The starting design is an 88-residue helical minibinder that rests its first two helices against the target, a bacterial ferritin-like domain-containing protein.

Target sequence: MAQVAPTIPHTAAMKNVNHNLISTLDNKLDAVWRYDTYIQDARQQGCMDCVRVLEQLKQEEIRQIQMLREEIAKHVQKGQFD

Starting design: SRAEFILRELFDLAPELGGHETLVLAILNIALRHVRNLPPSTTRRERDRLEALVEGFAAWARRAAAGARPSRDAYRREIRKAVRRARQ

Backbone model:
């Protein structure tokens, strides 16, 4: 294993709720990426009904990502992202 | 790539929130996990690019920890510098 990434400063303890917000955001970003592949596959295979469903699901993920970003921002603004 | 998309979206949180240390460290830890878990099919060039992105964010985070409050533009400049250094 290469000389690892620079030494990270001491990690402050993080409450589970804040960790879970970030982890959920991470997972949903991954899902948004996967939807692009799924939509392209559906187009290439000619299932336009599949395309419509998958596009709707992707938009719902994007909306949920924005909700998470906003909640995280509120925690930081209030000094509660600890 | 998938990893690059995710990393850029996560890194964008920190500058908007004033570089809050706990958030920055959480984001950095997640980013390092993504780089560590890259598929075997990932090219060396893509690995180098992703590592440079992480290094740029880490450099920005050290400045934030030292009391600087970098803007989104400053963050992006640090990322670009890290990418250039990784390519030399």
């Amino acid at each position: 294993m290469a000389q690892v990434a620079p030494t990270i400063p001491h990690t402050a303890a993080m409450k589970n709720v804040n960790h879970n917000l970030i982890s959920t955001l991470d997972n949903k970003l991954d899902a948004v990426w996967r939807y692009d592949t799924y939509i392209q596959d559906a187009r290439q295979q000619g299932c336009m009904d599949c395309v419509r469903v998958l596009e709707q699901l992707k938009q719902e993920e994007i909306r949920q990502i924005q909700m998470l970003r906003e909640e995280i921002a509120k925690h930081v603004q209030k000094g509660q992202f600890d | 790539s998938r990893a690059e998309f995710i990393l850029r979206e996560l890194f964008d949180l920190a500058p908007e929130l004033g570089g809050h240390e706990t958030l920055v460290l959480a984001i950095l830890n997640i980013a390092l996990r993504h780089v560590r878990n890259l598929p075997p099919s990932t090219t060396r060039r893509e690995r180098d690019r992703l590592e440079a992105l992480v290094e740029g964010f880490a450099a920005w985070a050290r400045r934030a920890a030292a009391g600087a409050r970098p803007s989104r533009d400053a963050y992006r400049r640090e990322i670009r510098k890290a990418v250039r250094r990784a390519r030399q």

Binder helix 1 covers a largely hydrophobic stretch that includes the target's Leu25, Leu29, Trp33 and Val76, and forms salt bridges with the target's Asp30 and Arg69. The following loop and helix 2 meet the target's Phe81, Met14, Ile22 and Asp26. All structures and outcomes here are computed predictions, with no experimental test behind them.

Each step mutates the binder and is compared with the running best, initially the starting design.

Step 1. What does Ser71Asp, in helix 4, do?

Result: Predicted affinity is essentially unchanged. Neither serine nor aspartate has a steady partner on the target, so the added charge probably faces solvent. The mutation is not kept.

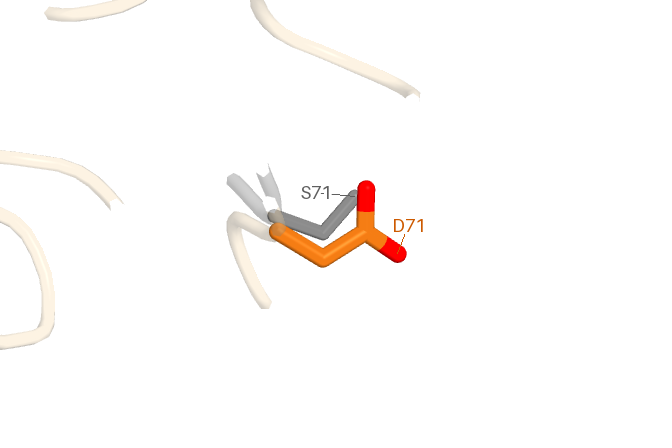
Ser71Asp, with the old side chain gray and the new one orange; target residues, blue in these close-ups, are too distant to appear here. Only one of the repeated predictions is pictured each time, with dashes for its possible hydrogen bonds; the text counts only contacts that most of the models share.

Step 2. How does Ile6Val + Leu28Val, in helices 1 and 2, fare?

Result: The pair leaves predicted stability about the same and is set aside. Although a carbon smaller, binder Val6 still reaches the target's Leu29 and Asp30. Binder position 28 makes no lasting contact with either side chain.

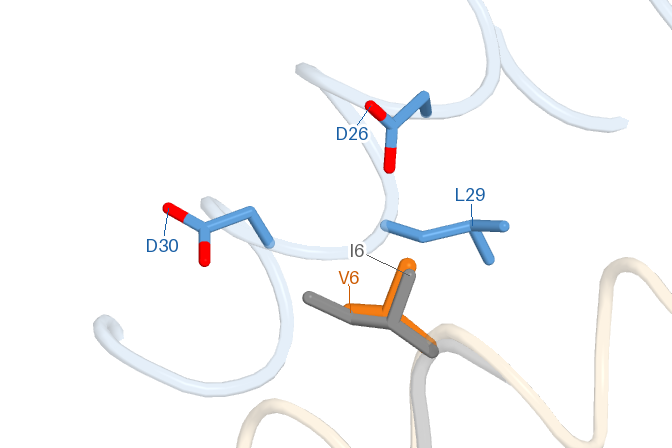
Ile6Val with the target's Asp26, Leu29 and Asp30.

Step 3. What follows from His20Asn, in the loop between helices 1 and 2?

Result: Predicted affinity rises, giving a new running best. Like histidine, asparagine touches the target's Val76 and hydrogen-bonds to the backbone of target Phe81, though here it gives up packing against that residue. The smaller amide may fit the hydrogen bond more comfortably, but no added contact accounts for the gain.

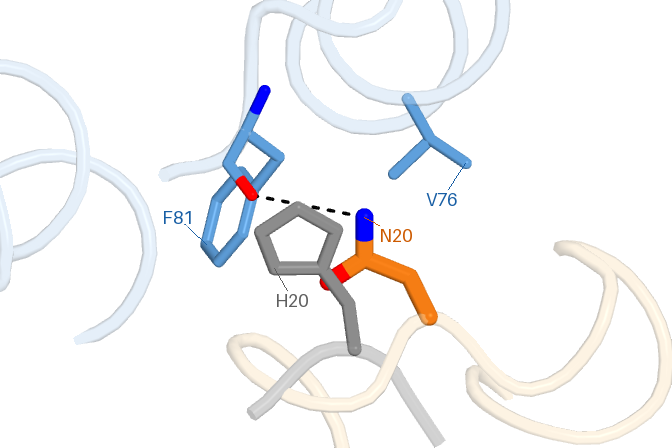
His20Asn with the target's Val76 and Phe81.

Step 4. What happens with Thr22Arg, near the start of helix 2?

Result: This mutation is predicted to destabilize the complex and is dropped. Threonine nestles among the target's Met14, Phe81 and Asp82, whereas arginine retains only Met14. The binder shifts, and its Asn20 loses the hydrogen bond to target Phe81. A long, charged side chain appears to fit this spot poorly, even with an aspartate nearby.

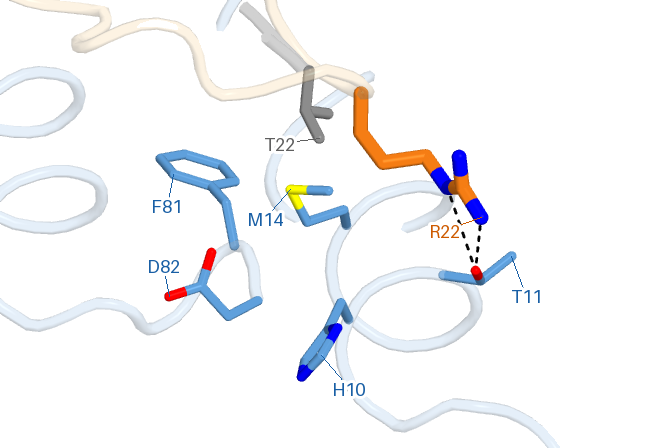
Thr22Arg with the target's His10, Thr11, Met14, Phe81 and Asp82.

Step 5. What is the effect of Glu21Asp + Arg72Ile, in helices 2 and 4?

Result: The pair is predicted to stabilize the complex, and both mutations are carried forward. Neither position holds a steady target contact before or after. However, binder Tyr75 and Glu78 now lie against the target's Ile8, drawing helix 4 into the interface. The benefit may be indirect, and it cannot be assigned to either mutation alone.

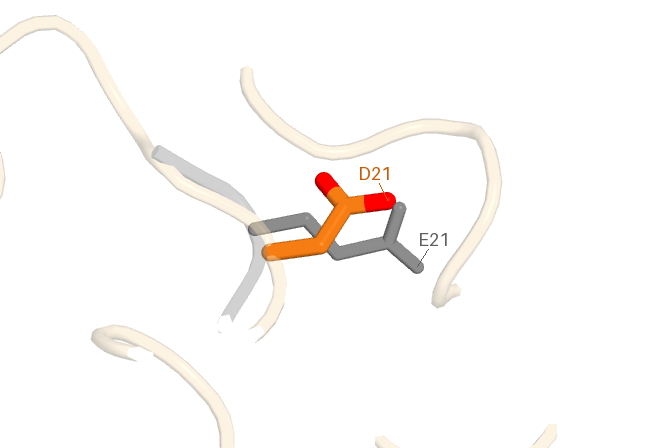
Glu21Asp, with no target residue near enough to show.

Step 6. How does the complex respond to Asn29Glu + Ser71Asp, in helices 2 and 4?

Result: Predicted affinity falls, and neither is kept. Binder position 29 goes from grazing the target's Thr11 to hydrogen-bonding with it, while position 71 loses a faint contact with target Pro9. Ser71Asp was neutral in step 1, so suspicion leans toward the glutamate. Its hydrogen bond may not repay the cost of partly shielding a charge from water.

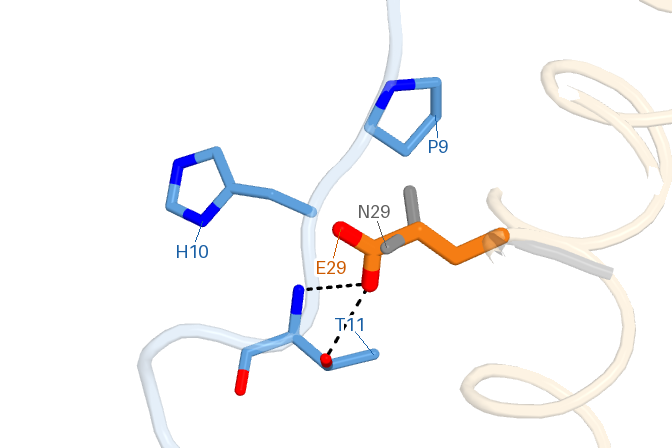
Asn29Glu with the target's Pro9, His10 and Thr11.

Step 7. What comes of Ile6Val + Ile30Asn, in helices 1 and 2?

Result: Predicted affinity falls sharply, and the pair is discarded. Binder Val6 keeps the target's Leu29 but not Asp30, and binder Asn30 keeps the target's Asp26 but not Ile22. Since Ile6Val was tolerated in step 2, the likelier cause is Ile30Asn, which takes a hydrophobic partner away from target Ile22.

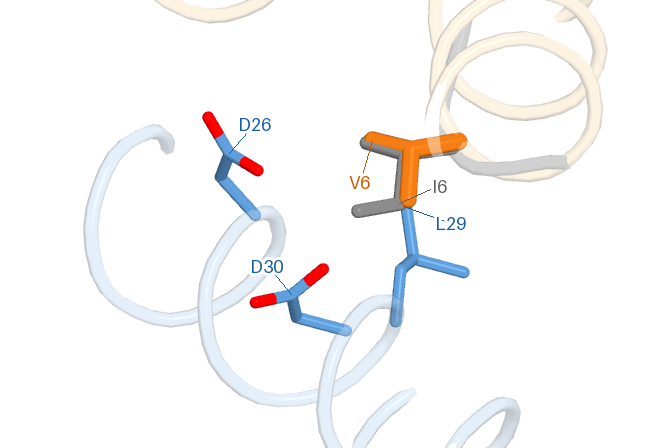
Ile6Val with the target's Asp26, Leu29 and Asp30.

Step 8. Does Pro70Asp, in helix 4, make a difference?

Result: Predicted stability hardly moves, so the proline stays. Neither side chain engages the target steadily, which probably explains why such different chemistries are interchangeable.

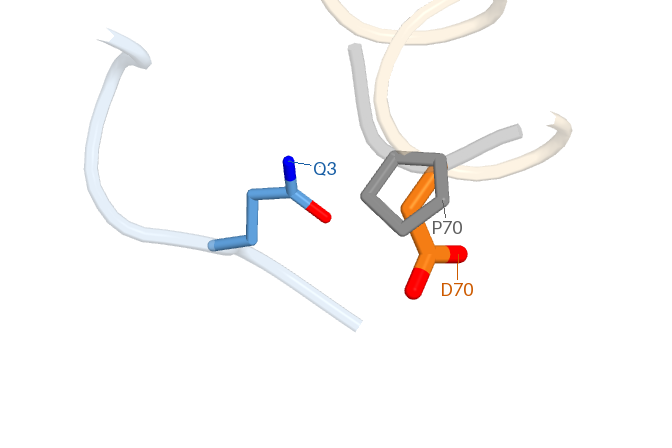
Pro70Asp with the target's Gln3.

Step 9. What does Ser1Met + Thr22Glu, at the N-terminus and in helix 2, do?

Result: The pair is predicted to destabilize the complex severely and is dropped. Binder position 1 only brushes the target's Trp33 either way. Binder Glu22 keeps target Met14 and gains a hydrogen bond to target Asn18, but lets go of Phe81 and Asp82. Binder Asn20 also loses its hold on the target's Val76 and Phe81 backbone. The resemblance to step 4 suggests that a long, charged residue at position 22 disrupts this corner, whatever its sign.

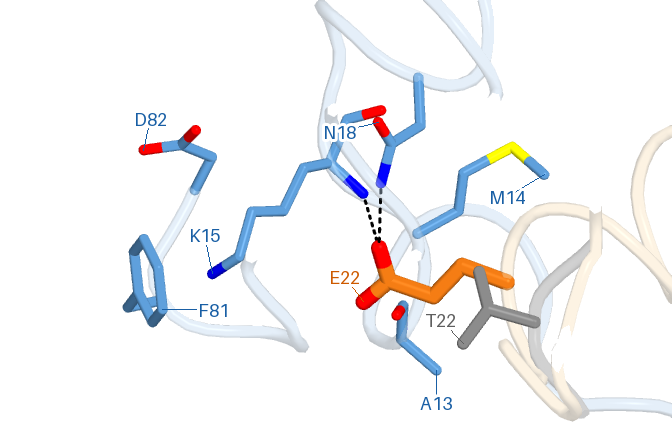
Thr22Glu with the target's Ala13, Met14, Lys15, Asn18, Phe81 and Asp82.

Step 10. How does Pro15Ile, in helix 1, fare?

Result: Predicted affinity holds level, and the running best stands. Position 15 has no steady target contact as either residue. Elsewhere, binder Leu23 and Ile27 gain contacts with the target's Ile72 and Ile22, respectively, while helix 4 leaves target Ile8. These changes may cancel.

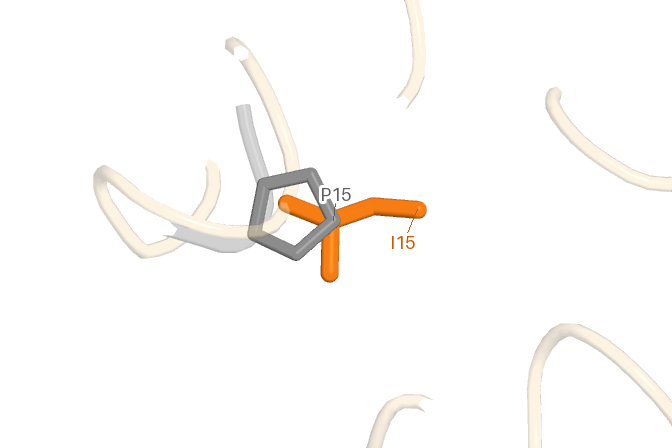
Pro15Ile, with no target residue within drawing range.

Step 11. What happens with Phe5Leu + Leu13Glu, both in helix 1?

Result: A large fall in predicted affinity rules the pair out. Binder Phe5 spans the target's Leu29, Val32 and Trp33, but leucine reaches only Trp33. Binder Glu13 stays against target Arg69 and adds a salt bridge to it, yet brings a charge near the target's hydrophobic Leu25 and Ile72. Lost packing, the charge or both could be responsible.

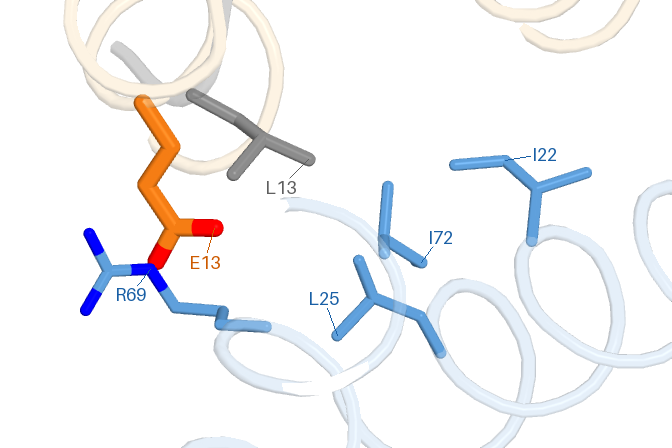
Leu13Glu with the target's Ile22, Leu25, Arg69 and Ile72.

Step 12. What follows from Pro15Ile in helix 1 joined by two helix 4 mutations, giving Pro15Ile + Ser71Asp + Val83Phe?

Result: Together they are predicted to stabilize the complex, and all three enter the running best. Binder positions 15 and 83 remain without steady target contacts, and position 71 still just skims target Pro9. Binder Leu23 gains the target's Ile72, as in step 10, this time without helix 4 leaving target Ile8. The first two mutations were each neutral alone, so Val83Phe or the combination may matter, but the contacts do not settle which.

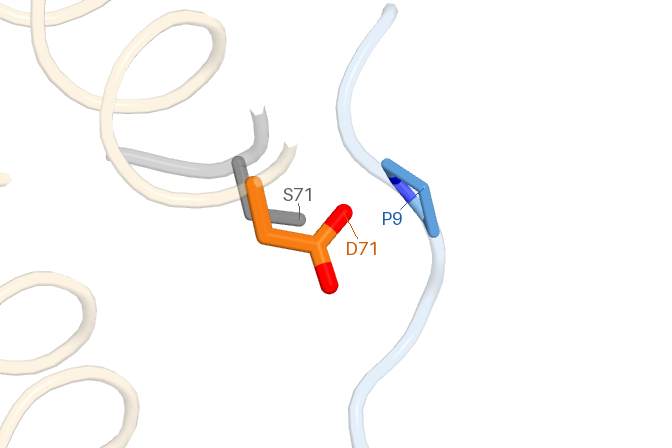
Ser71Asp with the target's Pro9.

Step 13. What is the effect of Leu17Met + His34Val + Glu78Arg, in helices 1, 2 and 4?

Result: Predicted affinity falls, and none is retained. Binder Met17 keeps the target's Ala73 and Val76 but loses Ile72. Binder Val34 cannot make histidine's hydrogen bond to target Asp26, and binder Arg78 gives up target Ile8. Each mutation removes something, so this step cannot apportion the cost.

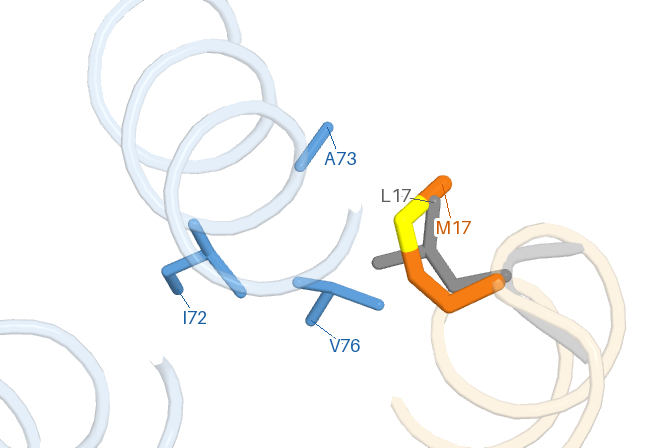
Leu17Met with the target's Ile72, Ala73 and Val76.

Step 14. How does the complex respond to Leu23Ile, in helix 2?

Result: This mutation is predicted to destabilize the complex strongly, so leucine stays. Leucine lies against the target's Ile72 and Phe81, while isoleucine trades Ile72 for Ile22. The binder shifts, its Asn20 loses both packing and hydrogen bonding with target Phe81, and its Thr22 leaves target Met14. The two side chains are the same size, so shape is the likely issue: isoleucine branches closer to the backbone.

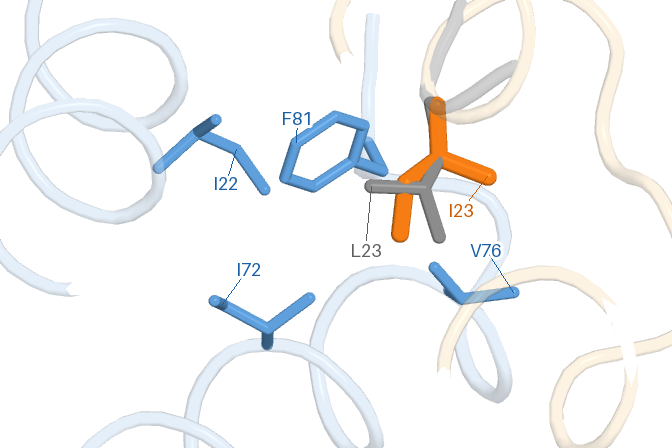
Leu23Ile with the target's Ile22, Ile72, Val76 and Phe81.

Step 15. What does Glu78Arg, in helix 4, do by itself?

Result: Predicted affinity stays about level, and the mutation is not kept. Arginine loses glutamate's contact with the target's Ile8, which therefore seems dispensable. The fall in step 13 more likely came from Leu17Met, His34Val or both.

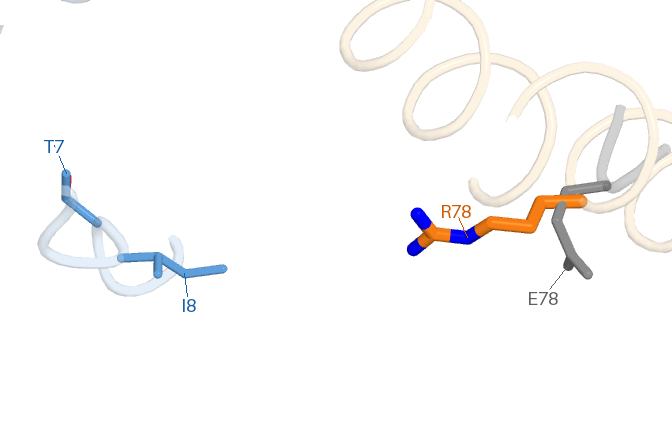
Glu78Arg with the target's Thr7 and Ile8.

Step 16. Does Ala74Met, also in helix 4, make a difference?

Result: Predicted stability is much as before, so alanine remains. Both residues only graze the target's Ile8, and the longer hydrophobic side chain finds no additional partner.

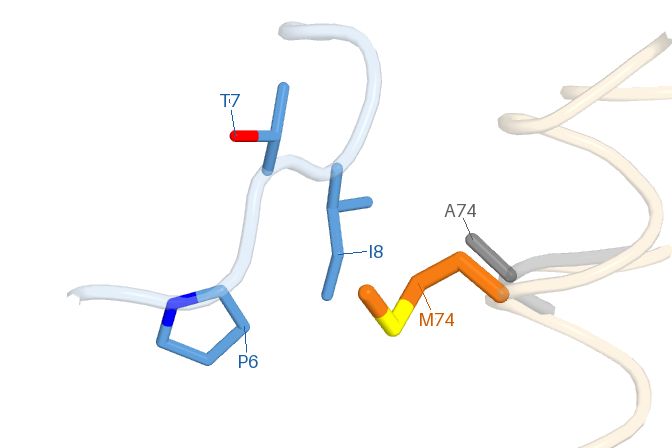
Ala74Met with the target's Pro6, Thr7 and Ile8.

Step 17. What comes of Asn20His + Leu25Asn, in the loop and helix 2?

Result: Predicted affinity falls, and the pair is set aside. The restored histidine touches the target's Val76 and Phe81 but here lacks the backbone hydrogen bond, and binder Thr22 loses target Met14. Binder position 25 has no steady contact either way. This agrees with the preference for asparagine in step 3, although Leu25Asn may contribute.

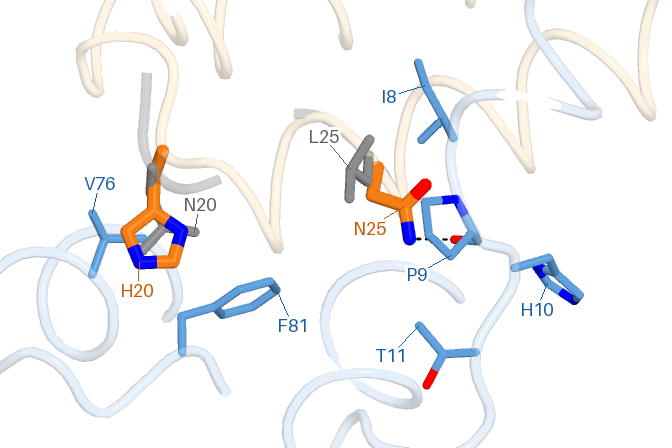
Asn20His + Leu25Asn with the target's Ile8, Pro9, His10, Thr11, Val76 and Phe81.

Step 18. What happens with Arg2Glu, in helix 1?

Result: The charge reversal is predicted to destabilize the complex and is not kept. Arginine forms a salt bridge with the target's Asp30 while sitting near the like-charged Arg34. Glutamate does the opposite, pairing with Arg34 and sitting near Asp30. Both touch target Trp33. The Asp30 pairing seems more valuable, though binder Asn20 also loses packing with target Phe81.

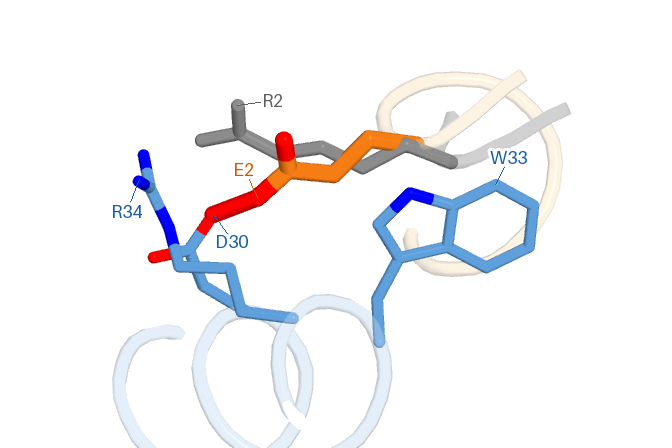
Arg2Glu with the target's Asp30, Trp33 and Arg34.

The best design overall comes from step 12 and carries Pro15Ile + His20Asn + Glu21Asp + Ser71Asp + Arg72Ile + Val83Phe. Its predicted affinity is far above the starting design's, and its interface is modelled with confidence.

Final design: SRAEFILRELFDLAIELGGNDTLVLAILNIALRHVRNLPPSTTRRERDRLEALVEGFAAWARRAAAGARPDIDAYRREIRKAFRRARQ

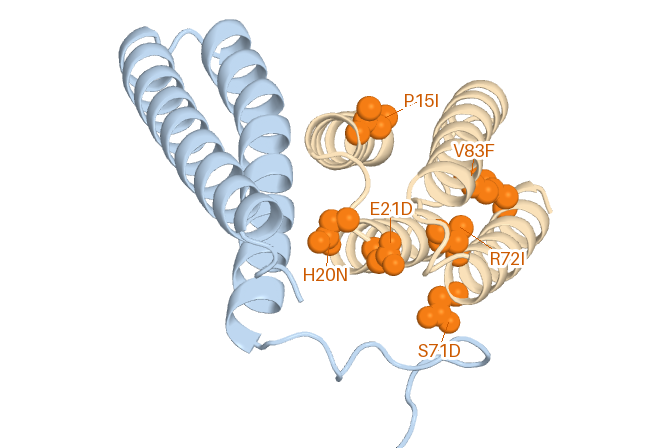
The final complex, with the target pale blue, the binder pale orange and the side chains that differ from the start as orange spheres.

The predictions favor a binder that covers this target's hydrophobic surface with well-fitted nonpolar side chains. Binder Phe5, Ile6 and Leu10 surround the target's Leu29, while Leu13 and Leu17 meet target Ile72, and Ile27 and Ile30 meet target Ile22. Evidence from combined mutations suggests keeping position 5 large and aromatic, and positions 13 and 30 hydrophobic.

Around the target's Phe81, the favored binder residues are an asparagine at 20 that hydrogen-bonds to the backbone, a compact threonine at 22, and leucine rather than isoleucine at 23. Polar partners complete the interface: binder Arg2 with target Asp30, Glu16 with target Arg69, and Arg33 and His34 with target Asp26. Helix 4 is more tolerant, and mutations away from the interface can help in combination.

The predictions argue against long, charged side chains at binder position 22, a negative charge at position 2, and giving up close packing for a new hydrogen bond or salt bridge.